An antibody Fv against a molybdopterin synthase sulfur carrier subunit

How does an antibody hold a surface where arginines and glutamates sit beside a small nonpolar patch? Covering nonpolar groups is usually favorable, but covering a charge strips away its water, and that cost has to be repaid. This was the problem posed by our target, the molybdopterin synthase sulfur carrier subunit from Actinomycetes.

The target sequence was: MSGGVTVRVPRALASIVGGERSVHVPLDTASTVSHVLDVLAGEFPVLGRRIRDETGALRRYVNVYVDGEDVRLLGGVGTAVAPGQELQILQSVAGG

The starting antibody Fv was: VH: QVQLVQSGAEVKKPGSSVKVSCKASGYTFKYMVLEWVRQAPGQGLEWMGIILPIMSIIDYNQRFKGRVTITADESTSTAYMELSSLRSEDTAVYYCARLPFGTNIDRDLWGQGTLVTVSS VL: DIVMTQTPLSLSVTPGQPASISCRSSQSLVDDKGLTYLHWYLQKPGQSPQLLIYELSNRASGVPDRFSGSGSGTDFTLKISRVEAEDVGVYYCMQYKRMPPTFGQGTKLEIK

Predicted starting complex, target first:
């Protein structure tokens, strides 16, 4: 594997990405979270519809982390991502 | 605290269906990931399926070949598991659970279990 | 499905002595970044299962430090450094790397 991003999903989302907890997205050079999510949505359209709204923004109950950093505290879906990094998609919990 | 309270024990005939309820006490029901696990007498644990209401996600263990249906009623904070075409080997304790995930990776929550006995 | 195989299936231990339970998976449970998708559960007599160890080696909330988990790829071990009476029950390993999640057949721990 020459390069890419490991995308981890929680168990609840595993069924809509082929039944695994992680998906590899090939990436030769630095790009954005938006690009990685576009690749995922192309391969897994149901995931795409569940994590972003029609404007391309993350749904408010979906969080994305790049190497543990919440992208909402960075550049949102425009946040830079490079080969070898990890992207984690989690559903948020309300309350407690 | 969040609690999962299941419906009472049931005795069923082969070929019938059973619907077990799991009431969650808690304001966050639609954000809960709920899973169903069963345990035949003297046997191990078997995962049956999962529901996450806010994202409209439901998935099933293919071992049940379409006999299991999991639903949720957000207005009553209650999840349901229905198993159809019952066989004697479906005799088991059925659990609903919030298994570890996300910020709760270090803890779980289980219902008390519902014994379903399938006998002729 | 990933098959989880536990050994031994039962274990009888004198209080204060160590115990060790093995779990083997039919496929690797480790991802590209080194995360291992393995939990251990304990089901005490008459109770629902409860989380004991998450993600290979991390103790769940409230679990005593006499419990530890370790392993690699496909071979995993749960250790109890000194068994106490409250530790009796059936121990299960569970994989959650690939759907459906699957459990080992369980290891019953008893006190001599």
């Amino acid at each position: 594997m020459s390069g890419g991003v490991t995308v981890r999903v929680p168990r609840a989302l595993a069924s809509i990405v082929g039944g695994e907890r992680s998906v590899h997205v090939p990436l030769d050079t630095a790009s954005t979270v938006s690009h990685v999510l576009d690749v995922l949505a192309g391969e897994f359209p149901v995931l795409g519809r569940r994590i972003r709204d029609e404007t391309g923004a993350l749904r408010r109950y979906v969080n994305v982390y790049v190497d543990g950093e919440d992208v909402r505290l960075l550049g949102g879906v425009g946040t830079a991502v490079a080969p070898g990094q990890e992207l984690q998609i989690l559903q948020s919990v309300a309350g407690g | 605290q969040v609690q999962l309270v299941q419906s009472g024990a049931e005795v069923k005939k082969p070929g019938s269906s059973v619907k077990v309820s799991c009431k969650a006490s808690g304001y966050t029901f639609k954000y809960m990931v709920l899973e169903w696990v069963r345990q035949a007498p003297g046997q191990g644990l078997e995962w049956m399926g999962i529901i996450l209401p806010i994202m409209s996600i439901i998935d099933y263990n293919q071992r049940f070949k379409g006999r299991v249906t999991i639903t949720a009623d957000e207005s009553t904070s209650t999840a349901y598991m229905e198993l159809s075409s019952l066989r004697s080997e479906d005799t088991a304790v059925y659990y609903c659970a919030r298994l570890p995930f996300g910020t709760n990776i270090d803890r779980d929550l289980w219902g008390q279990g519902t014994l379903v006995t399938v006998s002729s | 499905d990933i098959v989880m195989t536990q050994t031994p299936l039962s274990l009888s231990v004198t209080p204060g002595q160590p115990a060790s339970i093995s779990c083997r998976s039919s496929q690797s449970l480790v991802d590209d970044k080194g995360l291992t998708y393995l939990h251990w559960y304990l089901q005490k007599p008459g109770q629902s299962p409860q989380l004991l160890i998450y993600e290979l080696s991390n103790r769940a909330s409230g679990v005593p430090d006499r419990f530890s988990g370790s392993g690699s790829g496909t071979d995993f071990t749960l250790k109890i450094s000194r068994v106490e009476a409250e530790d009796v029950g059936v121990y299960y390993c569970m994989q959650y790397k690939r759907m459906p999640p699957t459990f080992g057949q369980g290891t019953k721990l008893e006190i001599k």

Residues were numbered sequentially along each chain, with no antibody numbering scheme. Every structure and every comparison between candidates was computed, and none was measured.

The first candidate carried light-chain Y37W in CDR-L1, where tyrosine rested against the target's Arg21. Following this mutation, predicted binding was greatly reduced. The antibody could not be placed reliably, so there were no new contacts to interpret. Perhaps the larger ring was hard to accommodate among the starting design's side chains.

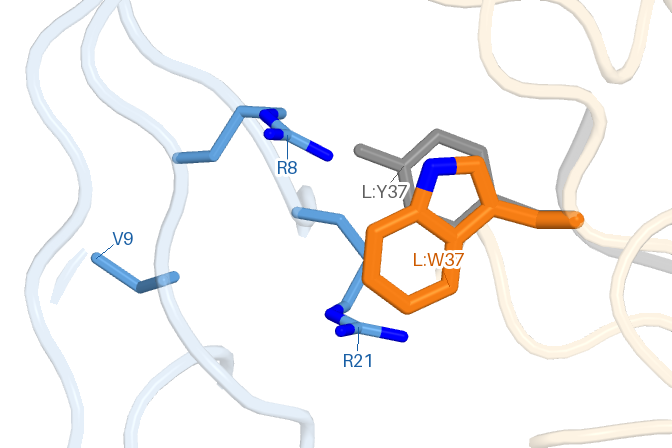
Light-chain Y37W is overlaid on the earlier pose near target Arg8 and Arg21, with the old side chain gray, the new one orange and target residues blue. Dashes in these pictures mark polar contacts in a single prediction; the text goes by what most predictions agree on, which may be fewer bonds.

Next came light-chain K97N in CDR-L3. The lysine formed a salt bridge with target Glu20, and its backbone hydrogen-bonded to that of Arg21. Set against the best design so far, the variant was a weaker predicted binder. Its pose was uncertain, which left the cause open.

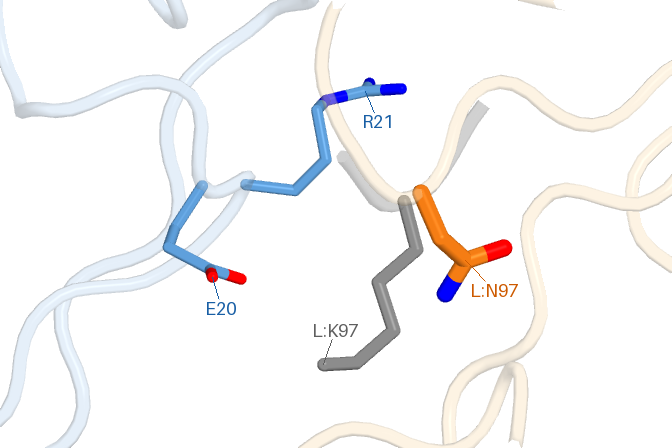
Light-chain K97N is shown with target Glu20 and Arg21.

Light-chain Y37V and R98Q together replaced the tyrosine lying on target Arg21 and a CDR-L3 arginine paired with target Glu20. Our model suggested that they severely hindered recognition. No dependable pose emerged, and either the missing ring or the missing charge could have been responsible.

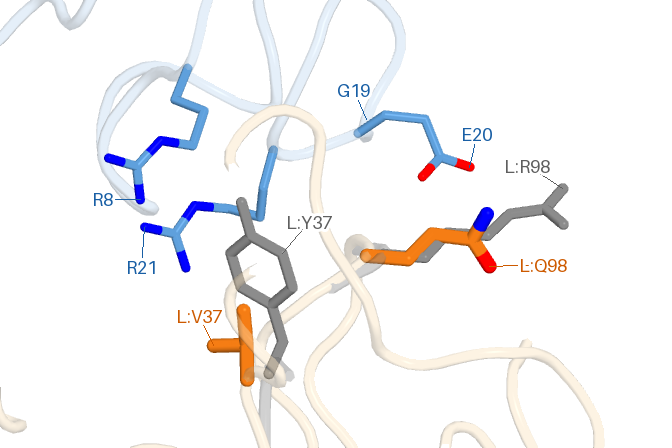
Light-chain Y37V and R98Q are overlaid on the earlier pose near target Arg8, Glu20 and Arg21.

Light-chain D31W changed a CDR-L1 aspartate that only grazed target Arg8 and Ser22. Swapped into the best design so far, it sharply impaired predicted binding. The binding geometry was unresolved, although a bulky indole could plausibly have been a poor substitute for a small acid beside an arginine.

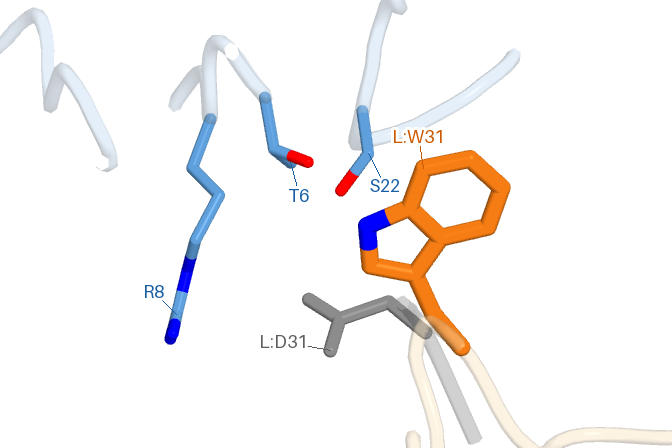
Light-chain D31W is shown with target Thr6, Arg8 and Ser22.

In CDR-H3, heavy-chain F101T replaced a phenylalanine that leaned on target Gln91. Following this mutation, predicted binding was enhanced, and the candidate became the best design so far. Threonine made only glancing contact with target Pro10, Arg11 and Gln91, which did not explain the gain. A smaller, more polar side chain may have suited these surroundings better.

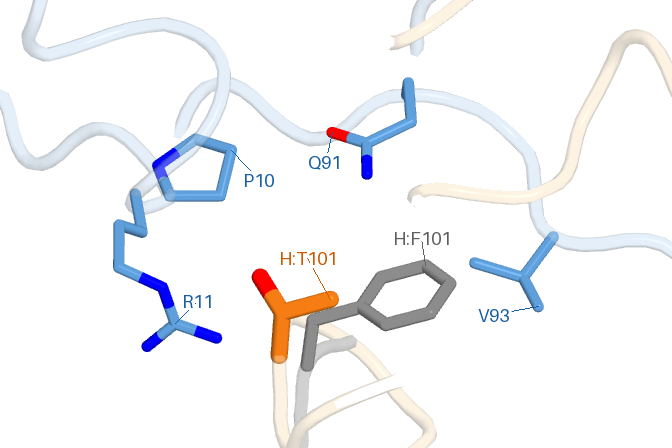
Heavy-chain F101T is shown with target Pro10, Arg11, Gln91 and Val93.

In that design, light-chain Asp31 formed a salt bridge with target Arg8, and D31N exchanged the acid for its amide. Compared with the best design so far, this variant was a much weaker predicted binder. It gave no trustworthy pose. Since the two side chains are nearly the same size, charge or hydrogen bonding probably mattered here.

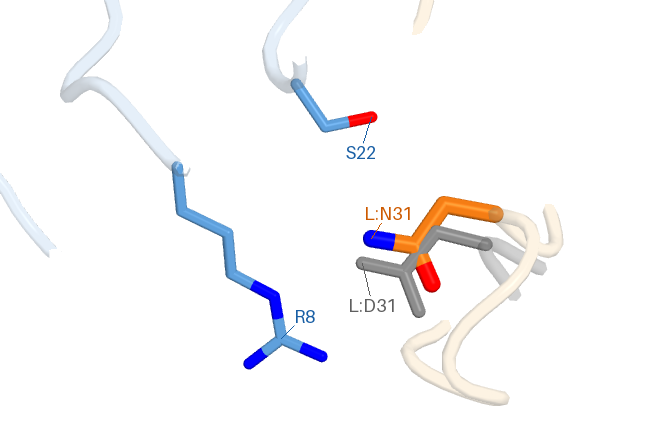
Light-chain D31N is overlaid on the earlier pose near target Arg8 and Ser22.

The next candidate combined heavy-chain S56D in CDR-H2 with light-chain L35N in CDR-L1. The serine brushed target Arg50, and the leucine lay against target Arg8. Our model suggested that the pair enhanced recognition, and both were carried forward. Heavy-chain Asp56 still only skimmed Arg50, while light-chain Asn35 kept the Arg8 contact and added a hydrogen bond to target Glu86. That bond may have helped, though neither mutation was tested alone. The gain came even though light-chain Asp31 lost its salt bridge and sat near the like charge of Glu86, so that bridge was apparently dispensable.

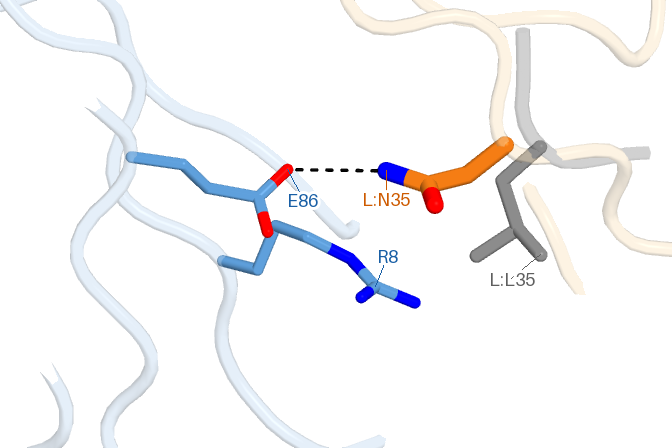
Light-chain L35N is shown with target Arg8 and Glu86.

Light-chain Y96D altered a CDR-L3 tyrosine that lay against target Arg21 and shared a backbone hydrogen bond with it. Introduced into the best design so far, it greatly boosted predicted binding and was kept. The aspartate nestled against target Arg11 and formed salt bridges with both Arg11 and Arg21. Nearby, light-chain Asp31 gained a hydrogen bond to target Ser22 and light-chain Tyr37 settled against target Arg8, while heavy-chain Pro100 lost its backbone bond to Arg11. The likely reason for the gain was that one carboxylate now compensated two positive charges.

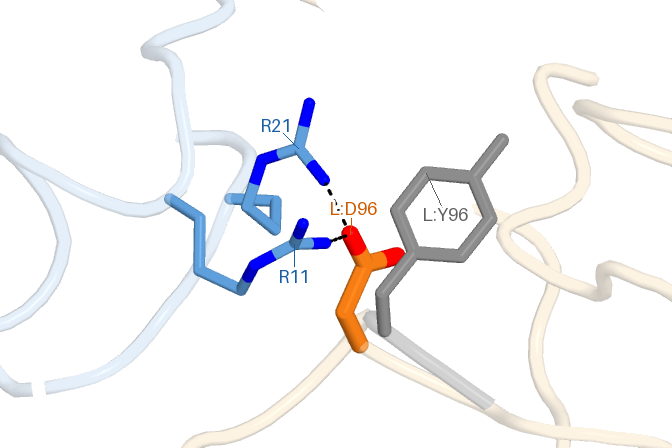
Light-chain Y96D is shown with target Arg11 and Arg21.

Light-chain E55Y and K97H then changed two salt-bridging residues, the CDR-L2 glutamate paired with target Arg8 and the lysine paired with target Glu20. Following these mutations, predicted binding was essentially unaltered, and they were not kept. Both bridges disappeared, but the tyrosine hydrogen-bonded to target Arg21 and the histidine preserved the backbone bond to it. Either the bridges contributed little or the new bond offset their loss.

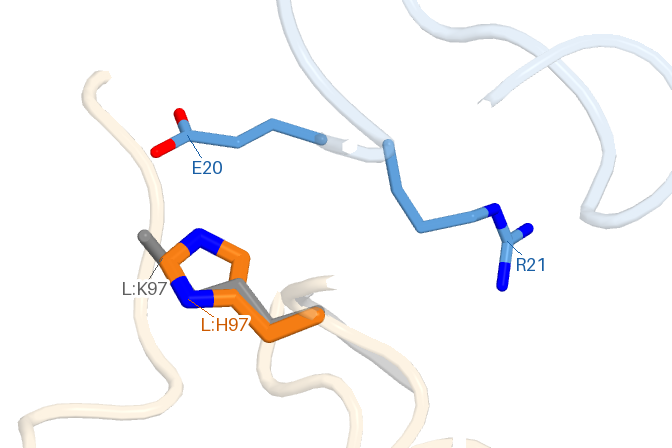
Light-chain K97H is shown with target Glu20 and Arg21.

Light-chain Y37W came up again, now replacing a tyrosine that touched target Arg8 and Arg21 and hydrogen-bonded to Arg8. Set against the best design so far, the variant was a roughly equivalent predicted binder, so tyrosine stayed. Tryptophan lost the hydrogen bond but lay against both arginines, as aromatic rings often do. The same mutation had been very costly in the starting design, which suggested that its effect depended on the surrounding residues.

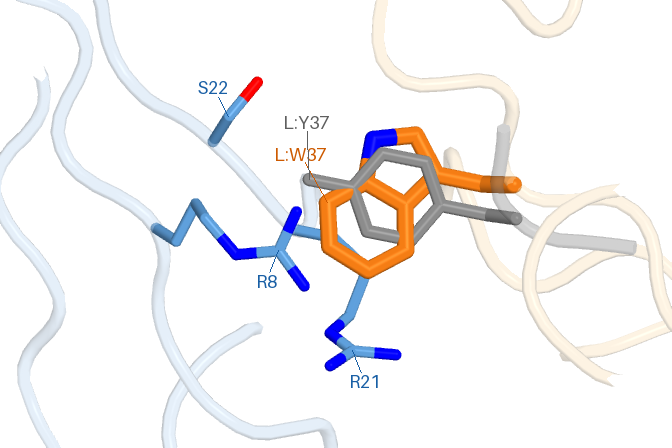
Light-chain Y37W is shown with target Arg8, Arg21 and Ser22.

Light-chain E55D shortened the acid paired with target Arg8, while light-chain M94P replaced a CDR-L3 methionine that just reached target Arg11. Our model suggested little effect on recognition, and neither was retained. Aspartate kept the salt bridge, and proline made no consistent target contact. Heavy-chain Gly102 gained a backbone hydrogen bond with target Gln91, evidently without net benefit.

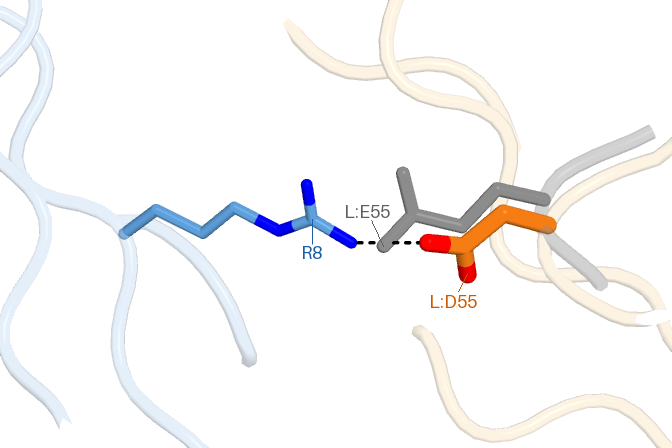
Light-chain E55D is shown with target Arg8.

Light-chain E55A, on its own, removed the acid facing target Arg8. Placed in the best design so far, it did not appreciably alter predicted binding and was set aside. Alanine had no lasting contact with the target, so this salt bridge seemed worth little, perhaps because its attraction only just repaid the cost of displacing water.

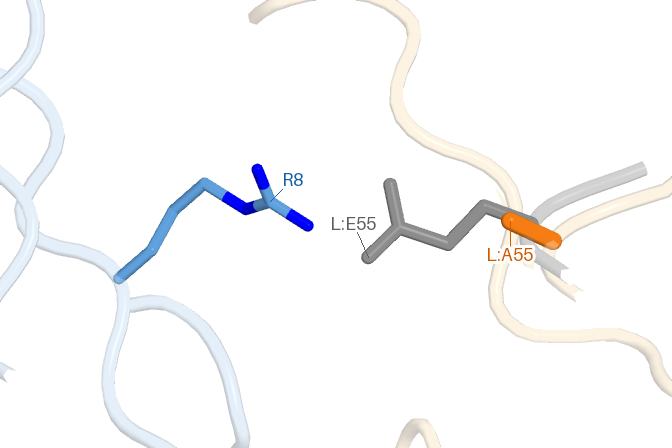
Light-chain E55A is shown with target Arg8.

Heavy-chain L52F enlarged a CDR-H2 leucine touching target Ala12 and Gln91, and light-chain D96Y put tyrosine back in place of the aspartate bridging target Arg11 and Arg21. Following this pair, predicted binding was greatly reduced. Phenylalanine kept the leucine's partners, whereas tyrosine resumed its old Arg21 contacts without either salt bridge. Given the earlier single mutation at light-chain position 96, the lost charge was the likelier cause.

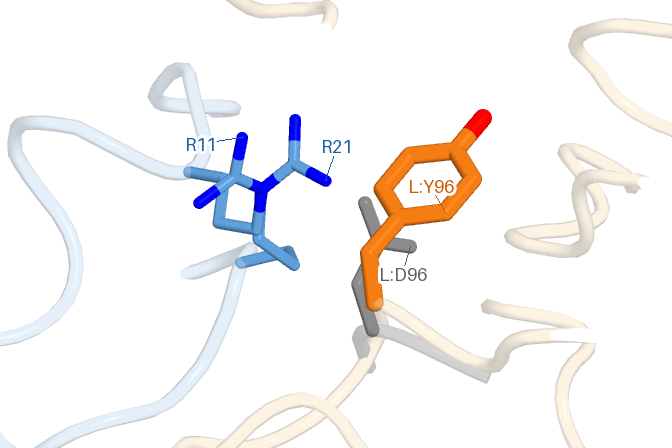
Light-chain D96Y is shown with target Arg11 and Arg21.

Another candidate joined heavy-chain I54L, at a CDR-H2 contact with target Tyr61, to light-chain Y37V, at the ring touching target Arg8 and Arg21. Relative to the best design so far, it was a weaker predicted binder. Leucine still met Tyr61, but valine hardly reached Arg21 and no longer touched Arg8, and light-chain Asp31 let go of target Ser22. Losing the aromatic face was a plausible explanation, although the heavy-chain mutation could have contributed.

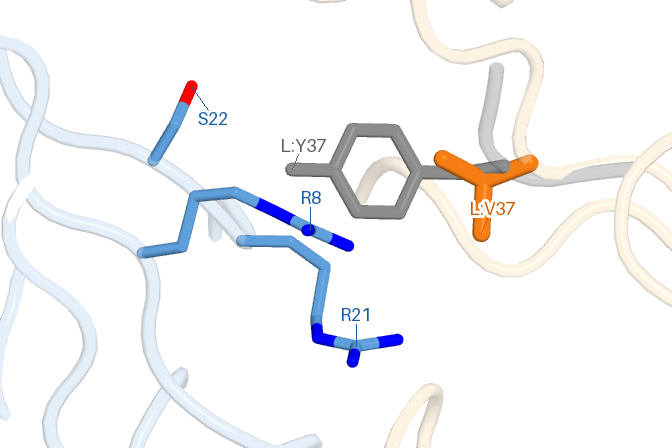
Light-chain Y37V is shown with target Arg8, Arg21 and Ser22.

Light-chain D96W put tryptophan in place of the aspartate paired with target Arg11 and Arg21. Swapped into the best design so far, it severely impaired predicted binding. The ring touched both arginines but could form no salt bridges, and light-chain Met99 lost its packing against target Arg11 and Ala14. As with tyrosine, aromatic contact here seemed unable to replace a negative charge.

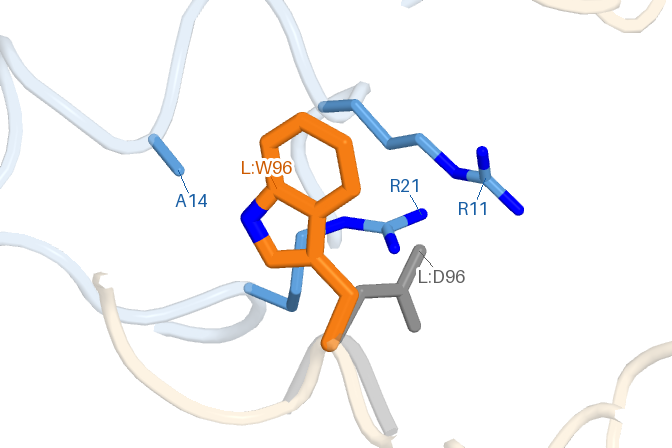
Light-chain D96W is shown with target Arg11, Ala14 and Arg21.

Light-chain E55I and D96K replaced the acid facing target Arg8 and the acid facing target Arg11 and Arg21. Our model suggested that they strongly hindered recognition. No reliable pose was found. Because alanine had been tolerated at light-chain position 55, suspicion fell on the lysine, which would bring a positive charge up to two arginines.

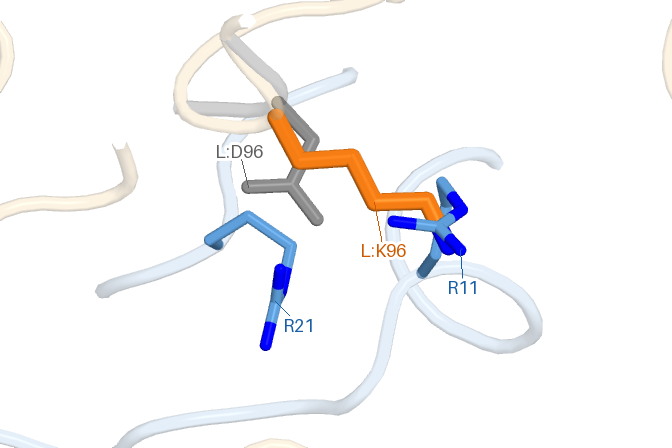
Light-chain D96K is overlaid on the earlier pose near target Arg11 and Arg21.

Heavy-chain L52K and light-chain R98N changed the leucine against target Ala12 and Gln91 and the arginine paired with target Glu20. Built into the best design so far, they greatly impaired predicted binding. The pose shifted, and neither new residue held a stable target contact. Heavy-chain Val33 also left Ala12, and light-chain Lys97 lost its bridge to Glu20. Adding charge to a nonpolar contact, removing it from an ion pair, or both could have unseated the antibody.

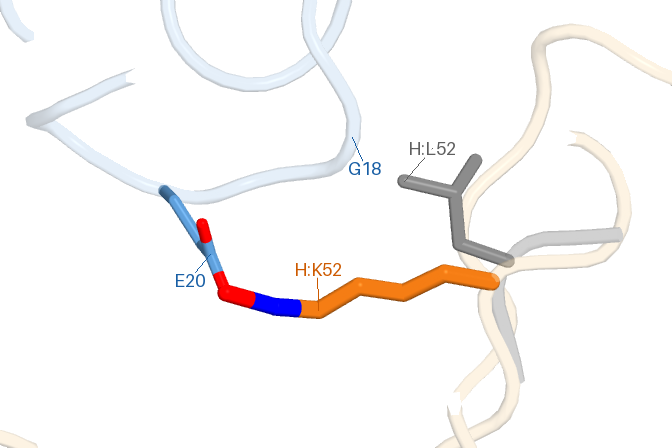
Heavy-chain L52K is shown with target Gly18 and Glu20, with the earlier antibody overlaid on the new pose.

In CDR-H3, heavy-chain L99Q and T103S replaced a leucine that grazed target Arg11 and a threonine that grazed target Gln88 and Leu90. Following these mutations, predicted binding was about the same, and neither was kept. Glutamine packed against Arg11 while heavy-chain Glu35 lost its packing there, possibly an even trade, and serine only brushed Leu90.

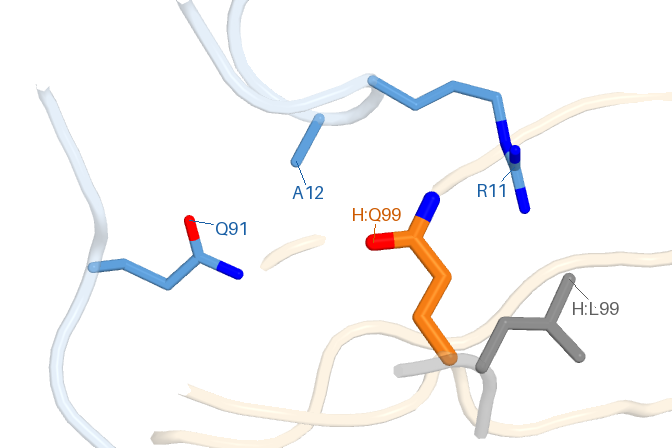
Heavy-chain L99Q is shown with target Arg11, Ala12 and Gln91.

The best design overall therefore carried heavy-chain S56D and F101T with light-chain L35N and Y96D. It was predicted to bind far better than the start, and its interface was modelled with confidence.

Its sequence was: VH: QVQLVQSGAEVKKPGSSVKVSCKASGYTFKYMVLEWVRQAPGQGLEWMGIILPIMDIIDYNQRFKGRVTITADESTSTAYMELSSLRSEDTAVYYCARLPTGTNIDRDLWGQGTLVTVSS VL: DIVMTQTPLSLSVTPGQPASISCRSSQSLVDDKGNTYLHWYLQKPGQSPQLLIYELSNRASGVPDRFSGSGSGTDFTLKISRVEAEDVGVYYCMQDKRMPPTFGQGTKLEIK

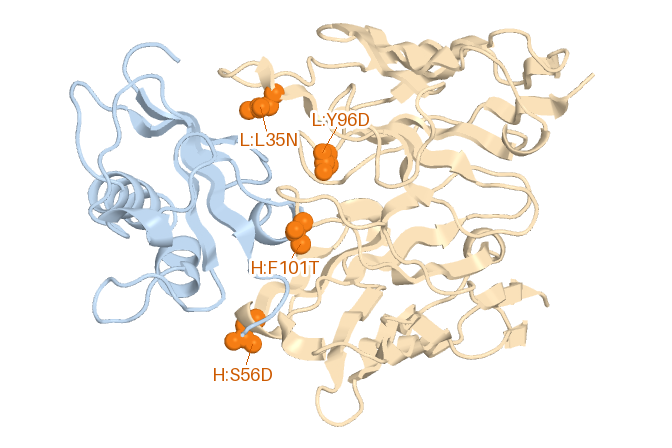
The whole final complex is shown with the target pale blue, the antibody pale orange and the side chains that differ from the start as orange spheres.

So what did this target want from a binder? Most clearly, the predictions favored negative charge at target Arg11 and Arg21. Light-chain Asp96 bridged both, and heavy-chain Glu35, which was never varied, also paired with Arg11. They favored an aromatic ring at light-chain position 37, against target Arg8 and Arg21, with tyrosine the safer choice. They preferred aspartate at light-chain position 31, and threonine over phenylalanine at heavy-chain position 101, which lay against target Val93 in the final model. Light-chain Asn35, bonded to target Glu86, and heavy-chain Asp56 were supported only as a pair.

The nonpolar side of the interface rested on heavy-chain Val33, Ile50, Leu52, Ile54, Met55 and Ile57, covering target Ala12, Leu13 and Tyr61, though none was tested singly. Light-chain Lys97, Arg98 and Met99 held the target loop from Gly19 to Arg21 through backbone hydrogen bonds and salt bridges. Light-chain position 55, despite its salt bridge, accepted quite different side chains.

The predictions argued against an aromatic residue at light-chain position 96 and against tryptophan or asparagine at light-chain position 31, as well as asparagine at light-chain position 97. More tentatively, since these came in paired mutations, they disfavored lysine at light-chain position 96 or heavy-chain position 52, valine at light-chain position 37, and the loss of light-chain Arg98.